Interviewer: What chemical problem does this site on the NIPSNAP domain-containing protein from Paenibacillus pose?

Designer: It mixes charged and polar side chains with hydrophobic patches and exposed backbone, so a binder must cover the greasy parts while leaving polar groups with partners. All structures and binding effects here are computed estimates, unconfirmed by experiment.

Interviewer: The target sequence is MCKVFVEYTIDQENRLTYLYYMQKIIKQTGLELFEGTDQPGLFIEIWSDVNYTDYESMKIERLNPIKGSVWESFEDMILGGLSKLHIWHFSNPHTE

The starting design, a 93-residue minibinder, is SDEELKEIIEIVKELIEAKKNGEDEKKIRKLFRKLNSRMFRYFRRAYEREKEEEGEEEAEELVRIAYQKAFFPPDPEELEALLDFLEALRRAQ

In silico complex, binder last:
């Protein structure tokens, strides 16, 4: 089992716009979205069943979105811009 | 590549059928996630090709149309429109 974690802080002024925008993406994709209990505005996306090849594509898209893509607007919503977006791929630990 | 675009087209066809048949939301969401990943791989290359051939404005418009149809989808009728768009794109390349 594989998961991708995406972490960033949303500028407080953009919170409602961001959540409205993400609501549509969540409905479509089923990603899980969490906000830091002690860190308001810090969000983590959890994507299930994303293999490493797809993660590599996702990482590039999220950090350097194609002009016109739905991810382009995140530059303006993320505090500090896309350079402050962090993304990781995790899989079940192997015994071999 | 044409193989990547063919794969995207097949995923859209699966989505249309799944929505029409009222299939499980977990399956539909998985198909959308797969679609988004495959679209990114294809359209990153398509953007660069279109930019070189027709210019940056045309390349941006191509990507915007594709992503709007795929990420803010639609009832089955709009998925059919996405399919028509993708098949036209395939014939044009």

Take the mutation P74->E, in a binder loop with no steady target contact.

Designer: It is expected to enhance affinity, and becomes the current lead. E74 makes no steady contact either, so any effect is probably indirect. Binder Y67 gains packing on target I66 and binder F71 a backbone hydrogen bond to target Q28, while binder R38 loses its salt bridge to target D54.

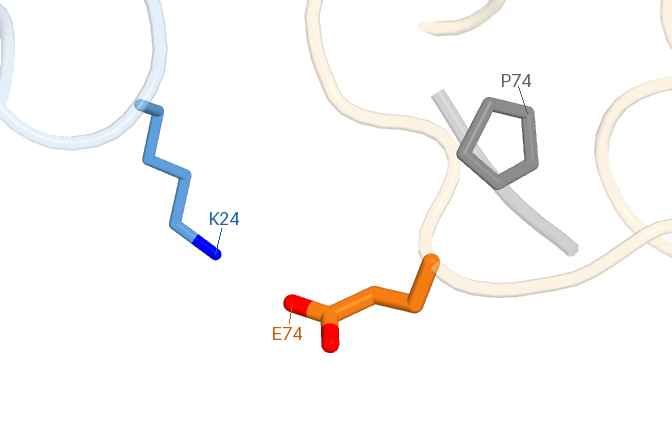
P74->E near target K24, with the old side chain gray, the new one orange and target residues blue. These views use one predicted model apiece and draw its polar contacts as dashes; a bond that most other predictions lack is treated as absent in the text.

Interviewer: What about F32->L with A70->T? F32, in binder helix 2, packs on target Q28, which A70 in helix 3 grazes.

Designer: The pair is expected to reduce affinity sharply, with no reliable bound arrangement. Either mutation might disturb the fit around Q28.

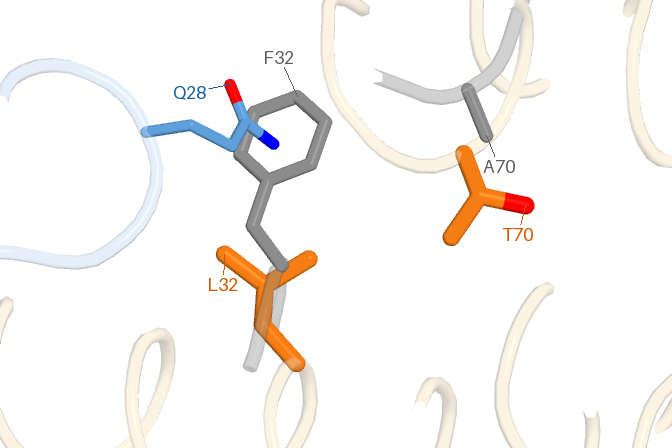
F32->L and A70->T beside target Q28.

Interviewer: And F40->S with F72->L? F40, in helix 2, rests on target S57, I60, E61 and I66; F72, in helix 3, on target K24 and V70.

Designer: Together they are expected to reduce affinity. S40 contacts only E61, with a hydrogen bond, and L72 just brushes K24 and Q28. Binder Y67 also loses its bond to E61 and packing on I66. The new contacts apparently do not compensate.

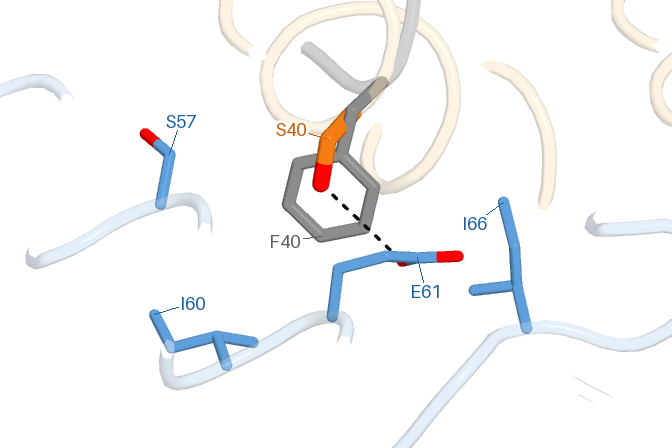
F40->S with target S57, I60, E61 and I66.

Interviewer: Binder E60, in helix 3, lies against target K67, near the like charge of target E72. How does E60->D fare?

Designer: It is expected to reduce affinity severely, and no convincing complex emerges. The charge is unchanged, and the contacts offer no clear explanation.

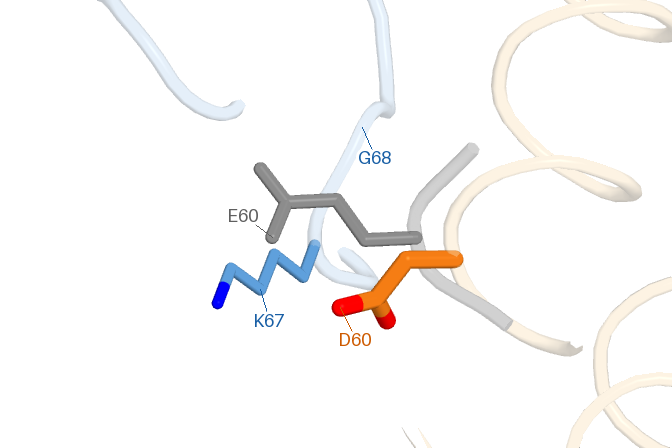
E60->D with target K67 and G68.

Interviewer: Consider V63->I with F71->S, both in helix 3. V63 sits on target loop residues I66, G68 and S69. F71 packs on target I25, V70 and W71, and its backbone bonds to Q28.

Designer: This variant is expected to reduce affinity greatly and has no dependable placement. Isoleucine may crowd the loop, or serine may leave the hydrophobic patch uncovered; the two cannot be separated.

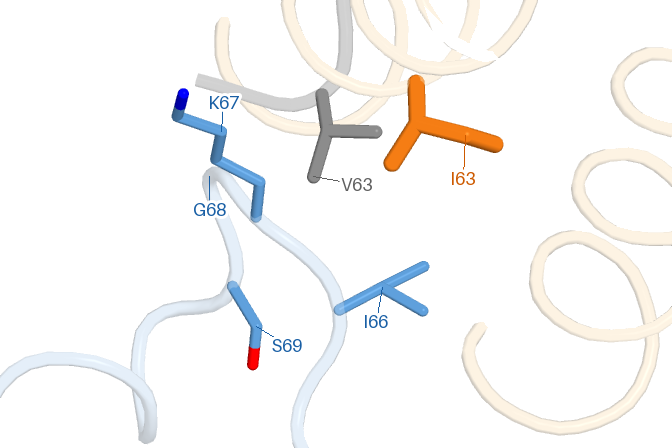
V63->I with target I66, K67, G68 and S69.

Interviewer: Suppose the pair is F40->A and F72->E, replacing the rings on target S57, I60, E61 and I66, and on K24 and V70.

Designer: That is expected to enhance affinity substantially, making it the current lead. A40 touches only E61, and binder E72 skims Q28. Binder F32, R33 and N36 gain packing on target T29, S48 and W47 respectively, although Y67 loses E61 and I66, and S37 its bond to D54. Helix 2 may settle differently. Since serine and leucine also remove both rings, the particular replacements seem to matter, but neither earns the credit alone.

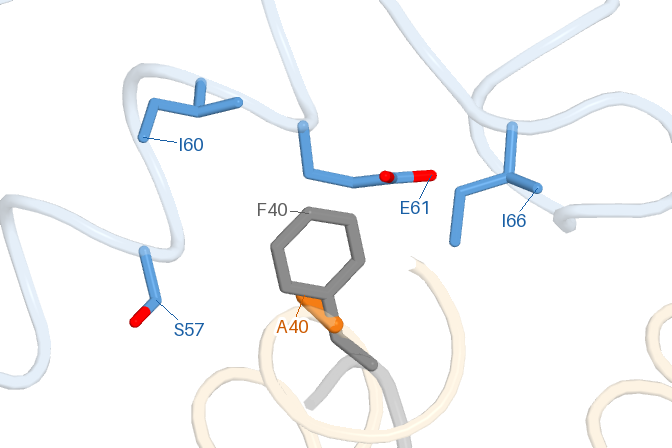
F40->A with target S57, I60, E61 and I66.

Interviewer: Binder Y67, in helix 3, now lies on target S69 and V70. What does Y67->E do?

Designer: It is expected to reduce affinity drastically, leaving the binding mode uncertain. Glutamate probably covers V70 poorly and brings negative charge near target E61.

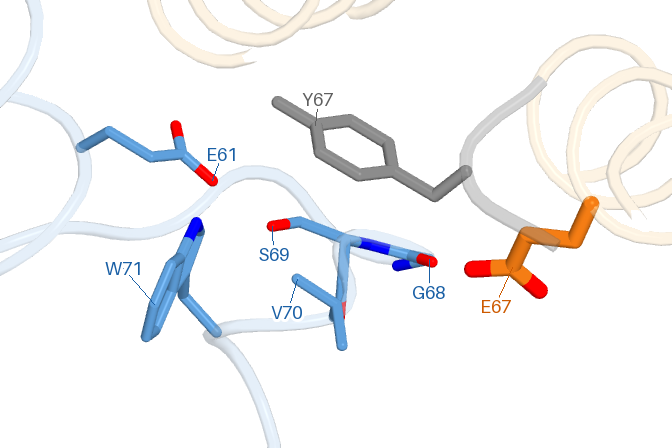
Y67->E laid onto the earlier design's pose, with target E61, S69 and V70.

Interviewer: How about F32->Y, where the ring packs on target Q28 and T29?

Designer: Predicted affinity is essentially unchanged, so the current lead stays. Y32 keeps both contacts, suggesting room for a hydroxyl. Binder F71 gains packing on Q28, while R41 loses hydrogen bonds to target T53 and S57.

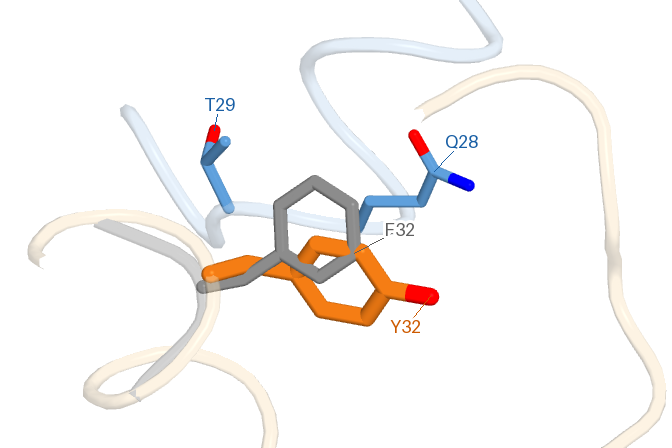
F32->Y with target Q28 and T29.

Interviewer: Take R29->K with V63->A. R29, in helix 2, bonds to the backbone of target K27 and packs on T29 and G30; V63 rests on target I66, G68 and S69.

Designer: The combination is expected to reduce affinity heavily, with no trustworthy complex. Lysine might give up the backbone bond, or alanine might leave a gap against the loop.

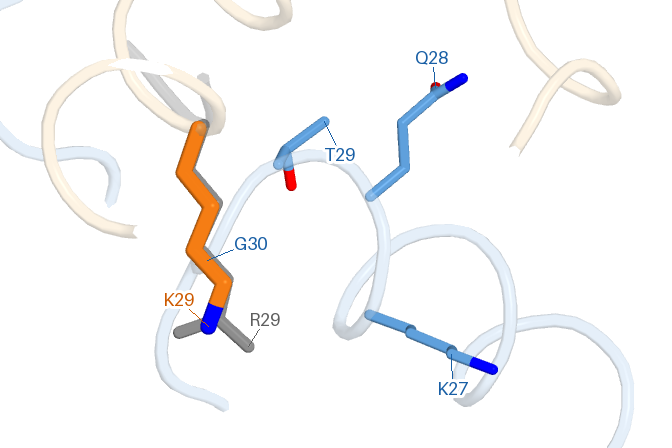
R29->K with target K27, Q28, T29 and G30.

Interviewer: F43, in helix 2, only grazes target I66. What follows from F43->H?

Designer: It is expected to reduce affinity markedly, and the binder finds no convincing position. So light a contact hardly explains that; perhaps the hydrophobic ring supports the binder's own fold.

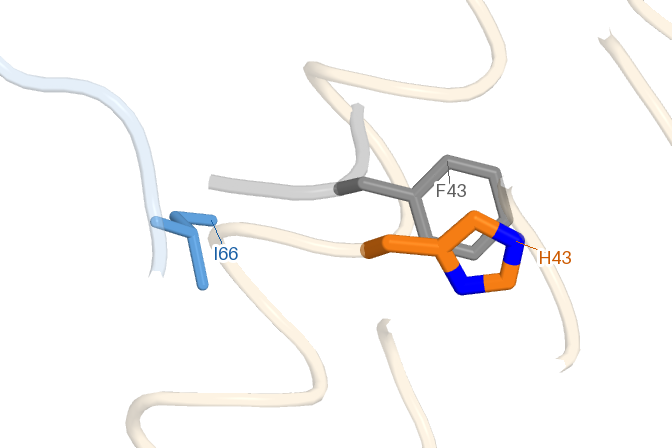
F43->H beside target I66.

Interviewer: And F32->L alone, at the contact with target Q28 and T29?

Designer: Even alone, it is expected to reduce affinity greatly. L32 keeps only Q28, and hydrogen bonds vanish from binder R41 to target T53 and from binder F71 to Q28. Given that tyrosine is tolerated, a broad, flat ring seems important.

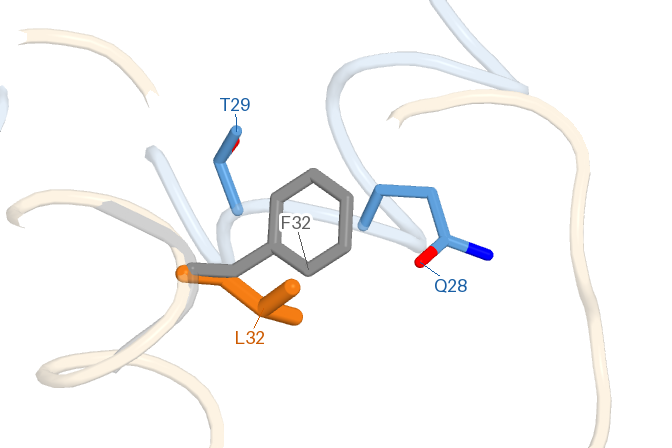
F32->L with target Q28 and T29.

Interviewer: The backbone of binder A70 hydrogen-bonds to target Q28. What about A70->E?

Designer: This is expected to reduce affinity steeply, without a reliable bound arrangement. Glutamate has the same backbone, so the cause is unclear; its bulk or charge may disturb the binder's local packing.

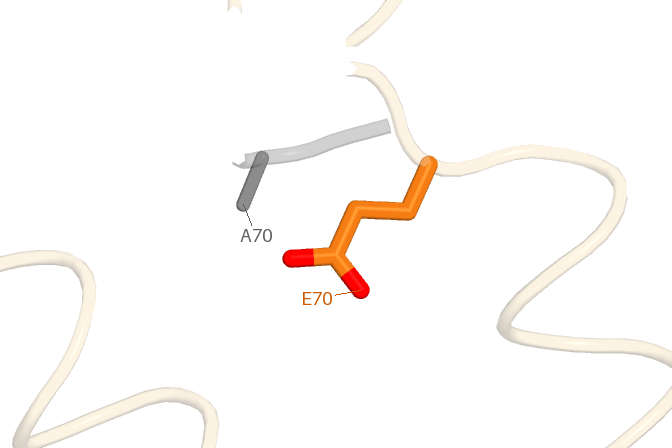
A70->E laid onto the earlier design's pose, with no target residue close enough to draw.

Interviewer: How does E60->T compare, with binder E60 against target K67 and near target E72?

Designer: It is expected to leave affinity about the same, and is not carried forward. T60 still packs on K67 and removes the like-charge pairing. Neither negative charge nor length appears essential, which leaves the aspartate result unexplained.

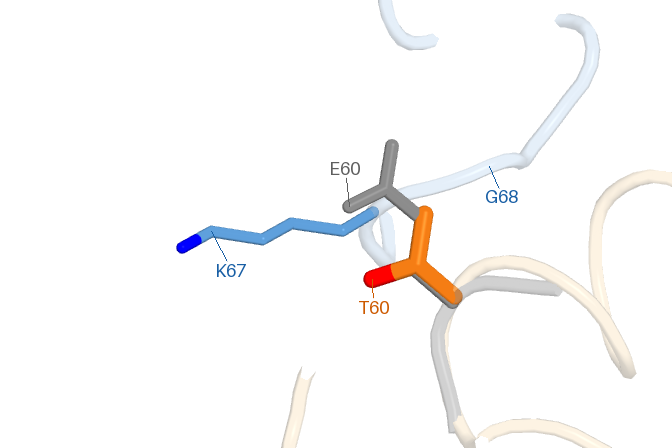
E60->T with target K67 and G68.

Interviewer: Y47, in helix 2, packs on target I66 and K67. What happens with Y47->V?

Designer: The mutation is expected to reduce affinity. V47 barely reaches I66 and loses K67, so it is probably too short to cover this loop.

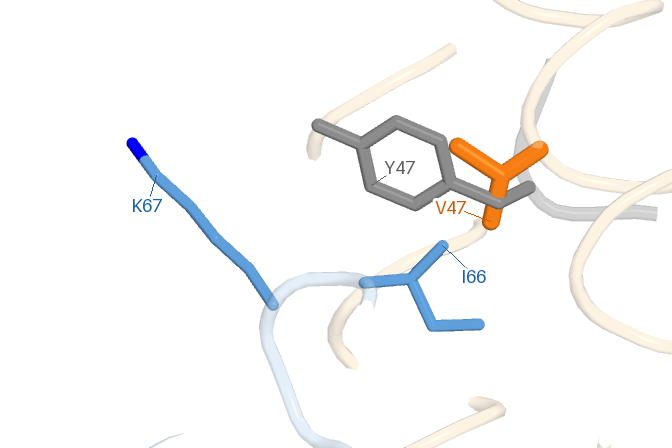
Y47->V with target I66 and K67.

Interviewer: And R29->K by itself, replacing the arginine that bonds to target K27 and packs on T29 and G30?

Designer: It is expected to enhance affinity, and becomes the current lead. K29 keeps the packing without the bond. Binder F71 gains packing on target W71, and binder E72 a backbone bond to target K24, perhaps through a small shift in seating. This points to V63->A as the likely problem in the earlier pair.

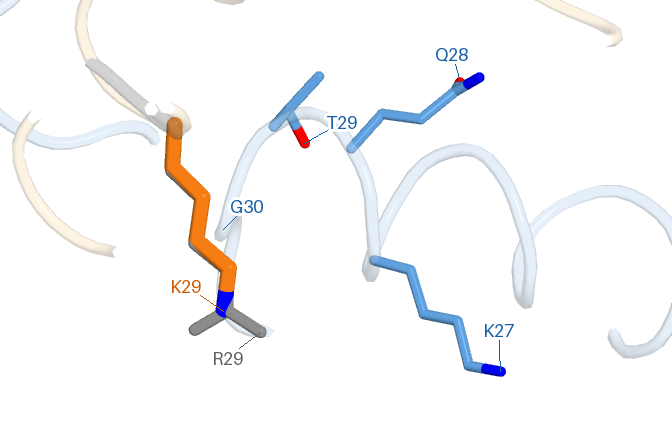
R29->K with target K27, Q28, T29 and G30.

Interviewer: Consider F32->Y with P73->A. F32 packs on target Q28 and T29, and P73, in a binder loop, brushes Q28.

Designer: Predicted affinity hardly moves, so the current lead stands. Y32 keeps both contacts, and A73 and A70 gain backbone bonds to Q28. Binder F71 trades target W71 for K24 and I25, while binder N36 loses packing on W71 and binder E72 its bond to K24. Gains and losses plausibly cancel.

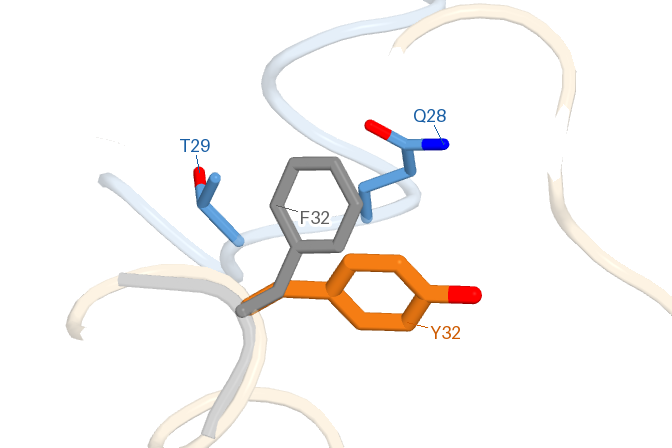
F32->Y with target Q28 and T29.

Interviewer: What does Y67->E do in this lead, where the tyrosine still rests on target S69 and V70?

Designer: Again it is expected to reduce affinity drastically, with no credible placement. A carboxylate seems a poor substitute for the ring in either background.

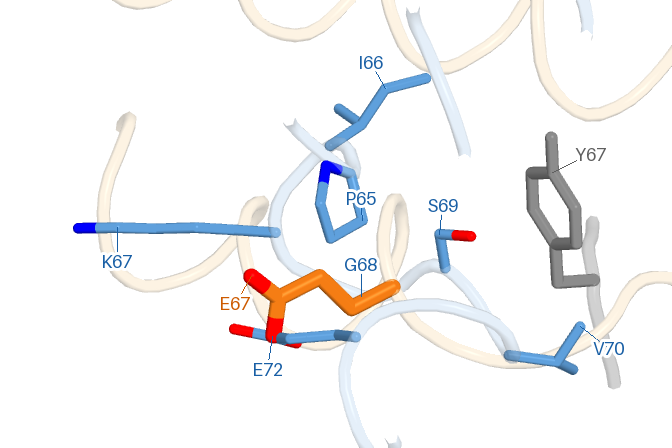
Y67->E laid onto the earlier design's pose, with target I66, S69, V70 and E72.

Interviewer: Which design comes out best overall?

Designer: The one carrying R29->K, F40->A, F72->E and P74->E. Its modelled interface is confident, and it is expected to bind far better than the start.

Its sequence is SDEELKEIIEIVKELIEAKKNGEDEKKIKKLFRKLNSRMARYFRRAYEREKEEEGEEEAEELVRIAYQKAFEPEDPEELEALLDFLEALRRAQ

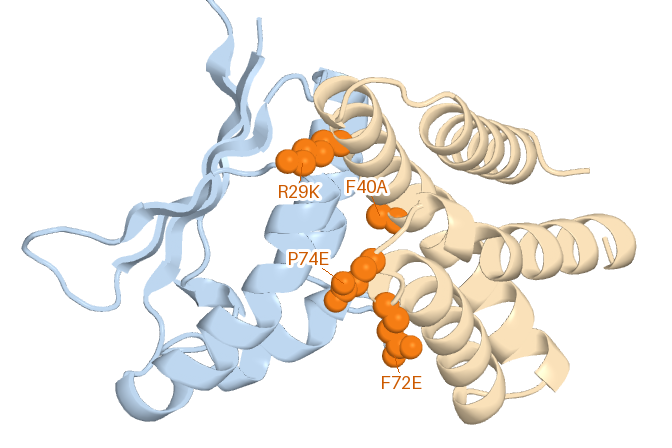
The final complex, with the target pale blue, the binder pale orange and side chains that differ from the start as orange spheres.

Interviewer: So what does this target want from a binder?

Designer: The predictions favor aromatic rings at binder 32 against target Q28 and T29, at 47 against I66 and K67, and at 67 against S69 and V70. They favor keeping F43 and A70, and probably V63 on the target loop and F71 on V70 and W71, though those two change only in pairs. Lysine is preferred to arginine at 29, alanine at 40 works together with glutamate at 72, and glutamate suits 74.

The modelled polar network, which no variant mutates directly, joins binder R33 to the backbone of target T29 and S48, N36 to target W71, R38 and R41 to target D54, R44 to target E61, and E56 to target K67.

The predictions argue against leucine at 32, histidine at 43, valine at 47, aspartate at 60, glutamate at 67 or 70, and serine at 40 combined with leucine at 72.